Mutations in a minibinder against Methyltransferase small from Thermotogae

The target is Methyltransferase small, from Thermotogae.

Target sequence: MGMNFRDFDPGILGCLDLDFSSLHARVNHGTLLLSWFITPPKGARKALELGSGSGVISIYLAKVFGLSVTGLEIDSDLYKVSVKNARANCTENLTSFINCDIKAYCSENRGEIFDLVVANPPHYVHSGLESPDDRRNIARRIDRDSARVFASAAGGFLKNRGAFFFLLHPRDLTKWVRLLEDEGLGIHRLRFAYGSFEKQAQLVLISGRKGSSSEIVVEPPIRMR

Starting binder sequence: MTLKEKVIEKVKKVLEEKGYKAYLSSGATEEQIKKGYILFFSDDDDDLLNADIQVKVKEEDGKYKLTIYAEDDEVEVEIE

Predicted starting complex, target first:
């Protein structure tokens, strides 16, 4: 008996009342992919989203799975949008958005209290002041210190056997695998997403469990174009 | 023509008139479009993280109302 893998469902967010008149509330295919990819472990009750943006994934988790979700977002404008979005979807009682730096939150909060952690970390490091060539190189890689913050937060806040779900750039995959394993997070699933199959994969969905070894299954690829 | 094909053709026409290029995600099924929900498009360079163009589909009285968001533009059209 072989494993059966779900087909990607681009309508996954159709249960949400999303108002795209605000640029801040708009989503991309990465938002769809990560929302779809998340499979909460049995009995999951509490979720943490690292970099919750306009709150779409946190609200999806609350609405579809009934999870109590904490979302951390450093951008105050996105944070305000997330609170508005929670109201529009009647999920205020299940979502708690916090305008904060993840690193600061980790220093002030303790406890392995979450059943799952979700993140779509930034795929670029802001430069602003470097040469165009330096900016292009930086834009193609997440900074190692930034990636470490996300991995450390997941490792620190997950309960033993808790699950994590990250949307990552494939170029950084070996970096992410090492950082996550250093935090005691075993990788179990990889799924690559493409625009066209004639081009390189643009995104990789990764999930696994705290307190496990990596026993990786590379799932069938997803083509969006 | 299927609903999916009608939606793609209508959205492409509207966006081209405004100077945009767009592609419907190949994963969208007829049933997903009929949900009266959110339909996302990639731009012409296949960038999955581009959020500039989005389409909302709503079924009303046997017709489909499309709200197309492209940057600051918002256009409503209908198809049957």
């Amino acid at each position: 008996m072989g494993m059966n893998f779900r087909d990607f469902d681009p309508g996954i967010l159709g249960c949400l009342d999303l108002d795209f008149s605000s640029l801040h509330a708009r989503v991309n295919h990465g938002t769809l992919l990560l929302s779809w990819f998340i499979t909460p472990p049995k009995g999951a009750r509490k979720a943490l989203e690292l970099g919750s943006g306009s709150g779409v994934i946190s609200i999806y988790l609350a609405k579809v799975f009934g999870l109590s979700v904490t979302g951390l977002e450093i951008d105050s404008d996105l944070y305000k949008v997330s609170v508005k979005n929670a109201r529009a979807n009647c999920t205020e009682n299940l979502t708690s958005f916090i305008n904060c730096d993840i690193k600061a939150y980790c220093s002030e909060n303790r406890g392995e209290i979450f059943d799952l952690v979700v993140a779509n970390p930034p795929h670029y490091v802001h430069s602003g002041l470097e040469s165009p060539d330096d900016r292009r190189n930086i834009a193609r890689r997440i900074d190692r210190d930034s990636a470490r913050v996300f991995a450390s937060a997941a490792g620190g806040f997950l309960k033993n056997r808790g699950a994590f779900f990250f949307l990552l750039h494939p170029r950084d995959l070996t970096k992410w695998v090492r950082l996550l394993e250093d935090e005691g997070l075993g990788i179990h699933r990889l799924r690559f997403a493409y625009g066209s199959f004639e081009k390189q994969a643009q995104l990789v969905l990764i999930s696994g469990r705290k307190g496990s070894s990596s026993e990786i299954v590379v799932e069938p690829p997803i083509r969006m174009r | 023509m299927t609903l999916k094909e009608k939606v793609i053709e209508k959205v492409k026409k509207v966006l081209e008139e405004k100077g945009y290029k767009a592609y419907l995600s190949s994963g969208a099924t007829e049933e997903q479009i009929k949900k009266g929900y959110i339909l996302f498009f990639s731009d012409d360079d296949d960038d999955l993280l581009n959020a500039d163009i989005q389409v909302k589909v709503k079924e009303e009285d046997g017709k489909y109302k499309l709200t197309i968001y492209a940057e600051d533009d918002e256009v409503e059209v209908e198809i049957e």

All structures and binding outcomes described here are predicted, and none has been measured.

Round 1 mutates the binder from Y to Q at position 37, I to V at 38 and Q to D at 54, all in strands. Y37 rests on target G14, I38 grazes target F20, and Q54 lies against target F20 and R26 while hydrogen bonding to the V27 backbone. After these mutations, the binder is predicted to hold the target far more loosely. No reliable pose emerges to explain why, and the starting design remains the template, the best design so far.

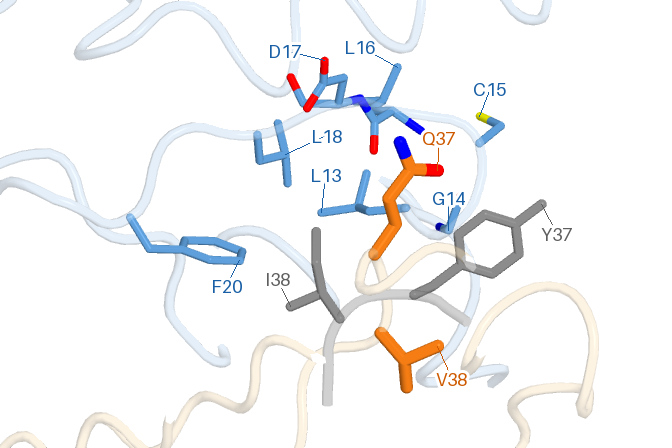
Y to Q at 37 and I to V at 38 near target G14 and F20, with old side chains gray, new ones orange and target residues blue. Dashes in these pictures mark polar contacts in a single prediction; the description keeps to bonds found in a majority of the models.

Round 2 changes A to M at loop position 28, which skims target P10, and Y to L at position 37, beside target G14. The prediction is a far better binder, which becomes the template. M28 now rests on P10, L37 reaches target L13 and F20, and binder L48 gains a backbone hydrogen bond to target G30. Better coverage of nonpolar surface is the likely reason, though either mutation could be responsible.

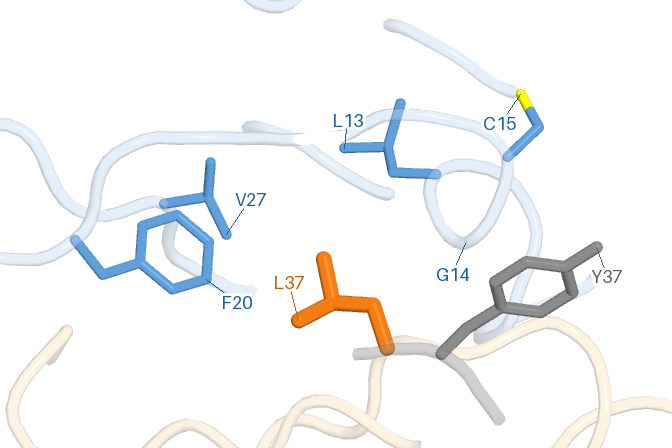
Y to L at 37, with target L13, G14 and F20.

Round 3 changes L to M at position 39, D to Q at 46 and Q to M at 54. Strand residue L39 sits against target V27, N28, H29 and L32, loop residue D46 meets target Q202 and R225, and Q54 bonds to target V27. The combination greatly hinders predicted binding. Both methionines keep their neighbors and Q46 adds target G195 and S196, but the V27 hydrogen bond disappears, as do links from binder D44 and D45 to target K199. These polar losses may contribute.

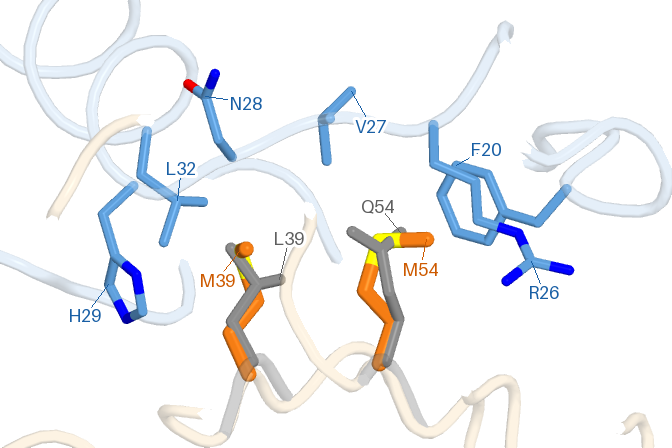
L to M at 39 and Q to M at 54, with target F20, V27 and L32.

Round 4 changes S to A at loop position 25, L to T at 39 and Q to N at 54. S25 hydrogen bonds to target H29, L39 covers target V27 to H29 and L32, and Q54 contacts target F20, R26 and V27. These mutations are expected to lower affinity sharply. N54 preserves its contacts, but A25 cannot make the hydrogen bond and T39 retains only L32, which suggests the smaller side chains leave the H29 region underfilled.

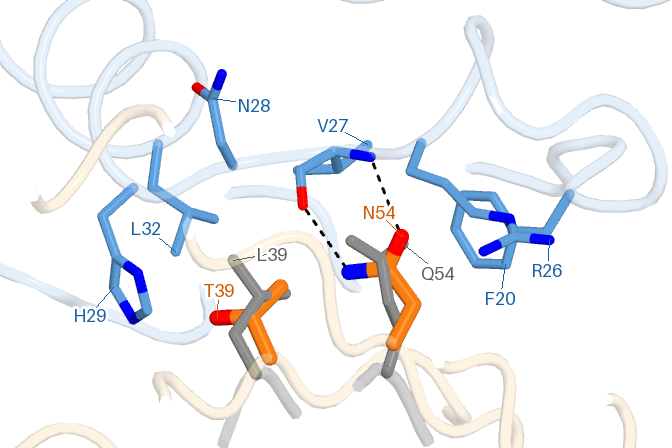
Q to N at 54 and L to T at 39, with target F20, H29 and L32.

Round 5 changes K to G at position 56, Y to K at 69 and E to D at 71. K56 pairs with target D17 and touches L18 and F20, Y69 lies on target F20 and R26, and the E71 backbone bonds to R26. The modelled binder then holds on far more loosely than the template. Its pose is uncertain, so lost packing around F20 and a strand destabilized by glycine are only possibilities.

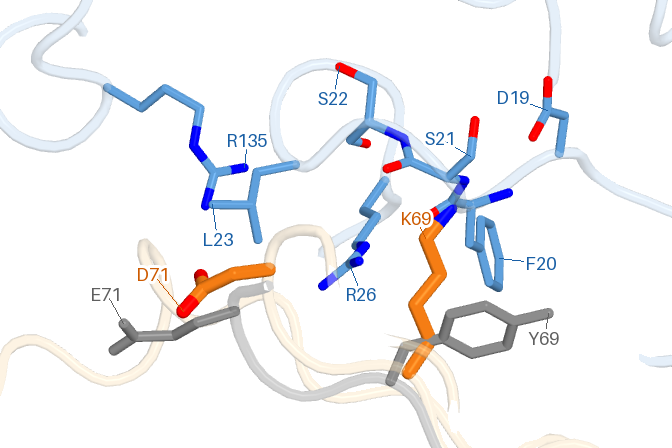
E to D at 71 and Y to K at 69, overlaid on the template's pose near target F20 and R26.

Round 6 changes Q to S at helix position 32 and D to M at loop position 43. Q32 hydrogen bonds to target D9 and touches P10, while D43 only brushes target R225. The computed result is a worse binder. M43 adds little, and serine appears too short to engage D9 and P10. The links to target K199 and G30 also vanish.

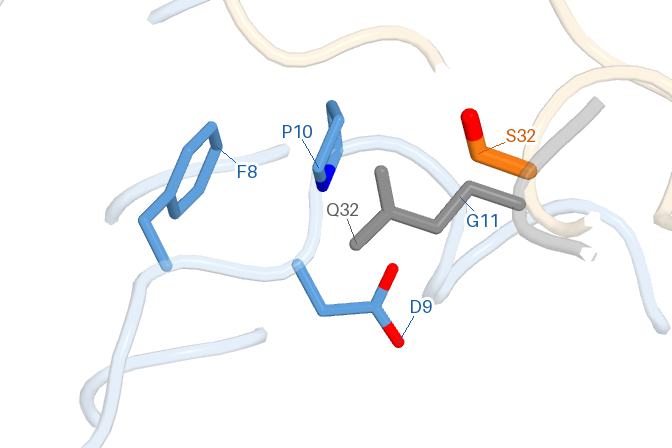
Q to S at 32, with target D9 and P10.

Round 7 changes D to N at position 46, next to target Q202 and R225, and E to D at 71, next to target R26. The pair is roughly binding-neutral in the prediction and is not carried forward. Both positions keep their backbone hydrogen bonds, and N46 also bonds to R225, so a negative charge at 46 seems dispensable.

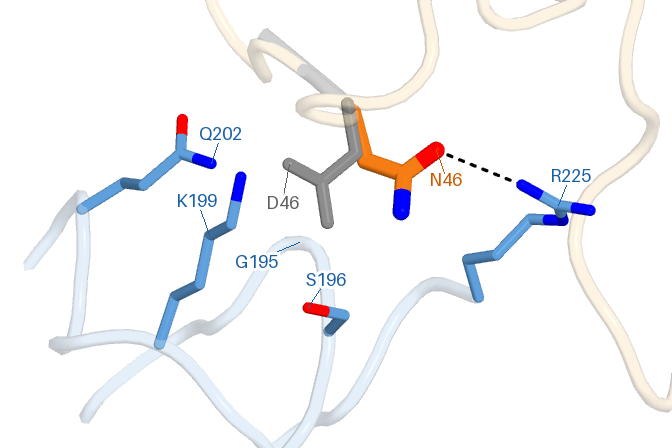
D to N at 46, with target Q202 and R225.

Round 8 changes S to I at position 25, N to L at 50 and A to E at 70. S25 bonds to target H29, whereas N50 only skims target N28 and R136, and A70 target R26. Affinity is expected to fall steeply. I25 meets target P10, the binder shifts, and its L39 loses target N28 and H29. Neither L50 nor E70 gains a firm contact, and the displacement may account for the decline.

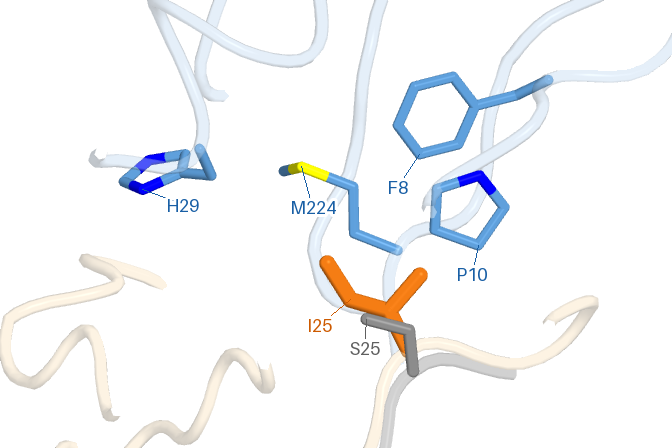
S to I at 25, with target P10 and H29.

Round 9 changes L to S at position 39, over target V27 to H29 and L32, and D to I at 46, beside target Q202 and R225. Afterward, the predicted hold is far looser than the template's. I46 keeps those partners, but S39 hardly reaches the target, and binder F41 loses R225. Removal of leucine's nonpolar bulk is a plausible cause, though it is not tested alone.

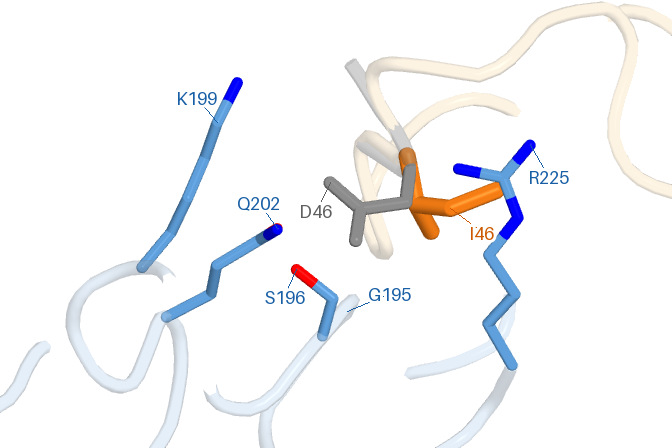
D to I at 46, with target G195, Q202 and R225.

Round 10 changes Q to L at position 54, which contacts target F20, R26 and V27, and D to Y at 72, a loop site with no lasting target contact. The prediction shows essentially no change in binding, and the template stays. L54 keeps the packing without the hydrogen bond to V27, implying that an aliphatic side chain can serve here.

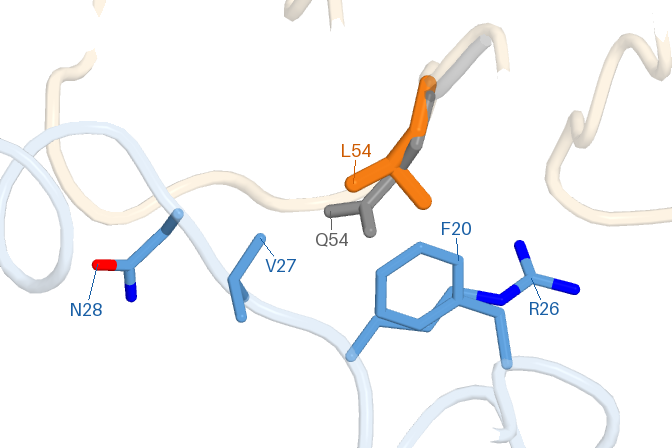
Q to L at 54, with target F20, R26 and V27.

Round 11 changes D to Y at position 46, by target Q202 and R225, and Y to L at 69, on target F20 and R26. Together they hinder modelled binding. Both new residues keep those neighbors, so their own contacts explain little. The cost may be indirect, as binder L37 loses target L13 and binder Q54 loses F20.

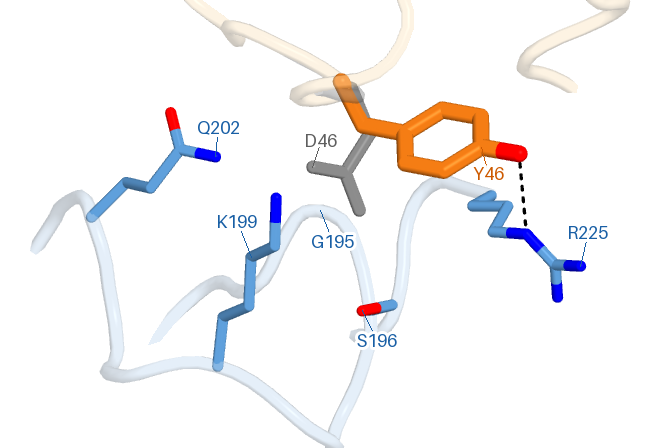
D to Y at 46, with target G195, Q202 and R225.

Round 12 changes L to N at position 49, Q to Y at 54 and E to V at 71. Loop residue L49 nestles against target H123 and L203 and bonds through its backbone to N28, while Q54 and E71 both meet target R26. These mutations are expected to lower affinity greatly. Y54 and V71 preserve their contacts, but N49 nearly disengages, suggesting that a small polar amide suits this patch poorly.

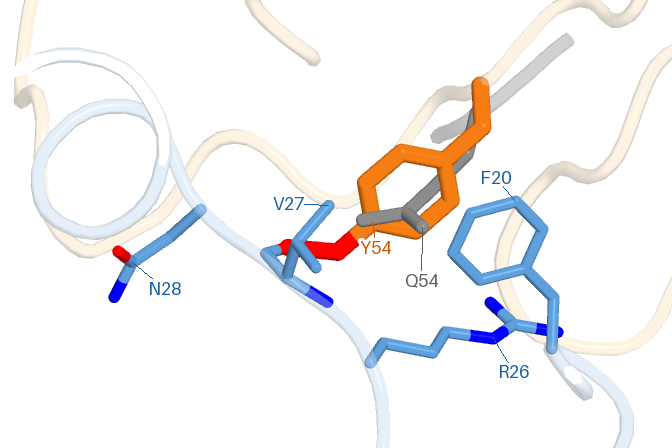
Q to Y at 54, with target F20, R26 and V27.

Round 13 changes D to Q at position 44, whose backbone bonds to target K199, and Q to R at 54, against target F20, R26 and V27. The resulting binder is predicted to grip far more loosely than the template. The Q44 backbone switches to target R225, and binder D45 loses its salt bridge to K199. R54 brings positive charge close to R26, so repulsion probably contributes.

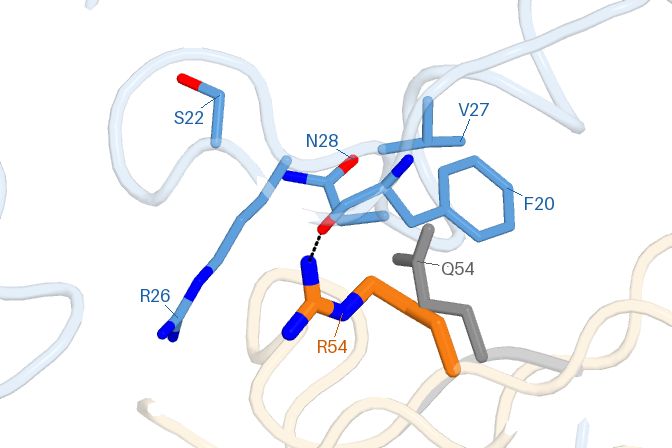
Q to R at 54, with target F20 and R26.

Round 14 changes Q to M at position 32, D to N at 45 and L to F at 49. Q32 hydrogen bonds to target D9, D45 pairs with target K199, and L49 engages target N28, H123 and L203. The prediction is a far worse binder. M32 and F49 keep their packing, but the bonds to D9, K199, N28 and target G30 are gone. The lost charge or the bulkier ring may unsettle the binder's loop.

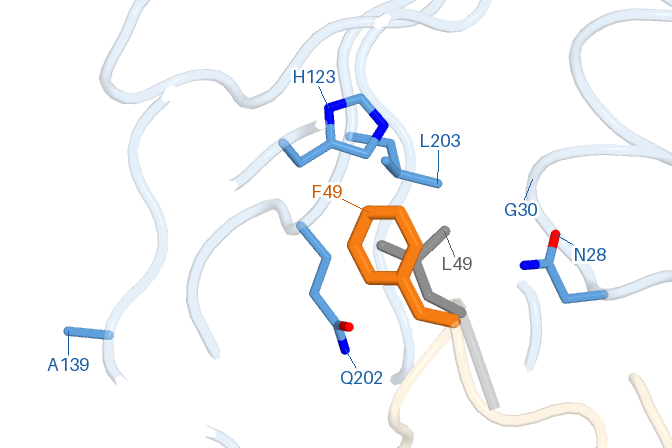
L to F at 49, with target N28, H123 and L203.

Round 15 changes S to N at position 25, Q to H at 32 and Q to I at 54. The old residues hydrogen bond to target H29, D9 and V27, respectively. The combination helps predicted binding and becomes the template. N25 and H32 both rest on target P10, and I54 lies against target F20 and R26. Closer packing may outweigh the lost hydrogen bonds, but the contacts do not clearly explain the gain.

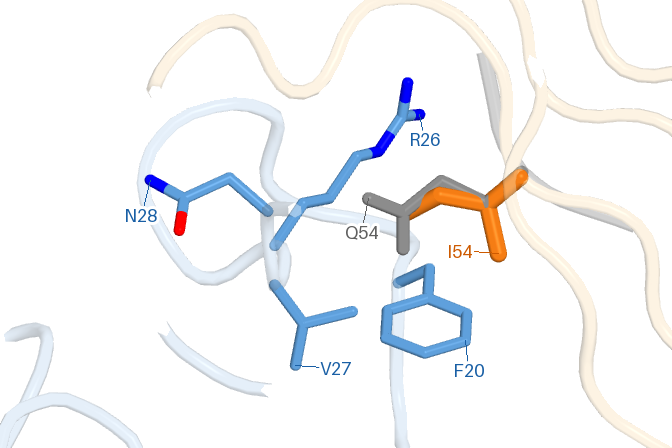
Q to I at 54, with target F20 and R26.

Round 16 changes M to D at position 28, on target P10, and L to E at 37, on target L13 and F20. Affinity is expected to drop far below the template's. D28 still touches P10, but E37 leaves its nonpolar partners for target G11 and G14, near the like-charged D9. The pose shifts and binder K35 loses its salt bridge to D9, consistent with acidic residues fitting this region poorly.

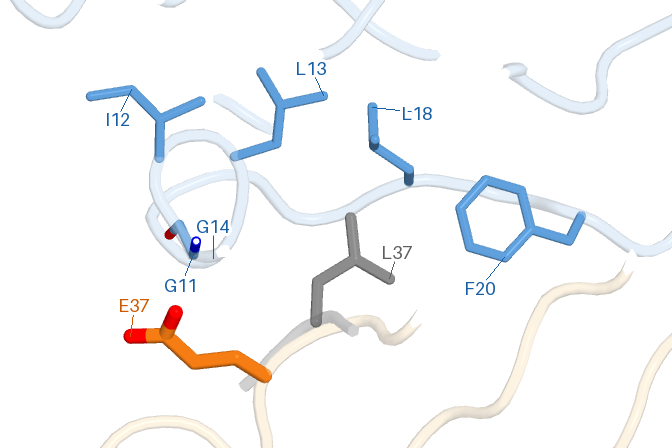
L to E at 37, with target G11, L13, G14 and F20.

The best design overall comes from round 15 and carries N25, M28, H32, L37 and I54. It has a confidently modelled interface and is predicted to bind far better than the starting design.

Final binder sequence: MTLKEKVIEKVKKVLEEKGYKAYLNSGMTEEHIKKGLILFFSDDDDDLLNADIIVKVKEEDGKYKLTIYAEDDEVEVEIE

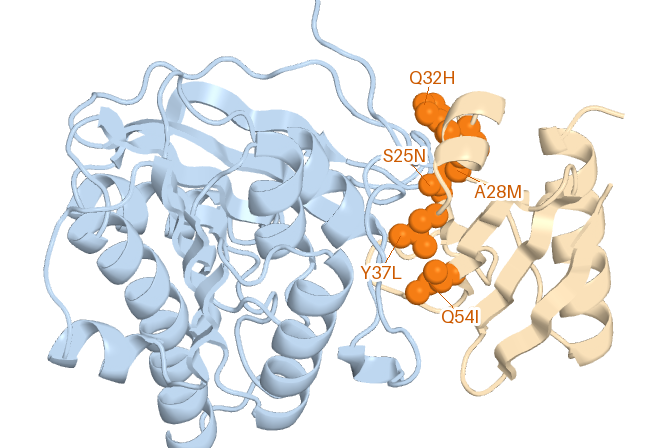
The final complex, with the target pale blue, the binder pale orange and side chains that differ from the start as orange spheres.

The predictions favor nonpolar coverage around target F20, with leucine at binder position 37 and isoleucine at 54, where leucine is also tolerated, alongside binder K56 and Y69. They favor binder N25, M28 and H32 around target P10, and leucine at 39 against target V27 to H29 and L32. In the binder's loop, they favor keeping L48 and L49, which pack against target L203 and bond through their backbones to target H29 and N28, and an acidic residue at 45 near target K199. Position 46 accepts aspartate or asparagine. Because mutations come in groups, these preferences are inferences. The changes to avoid appear to be polar or acidic residues at 37, either charge at 54, small polar residues at 39, and asparagine or phenylalanine at 49.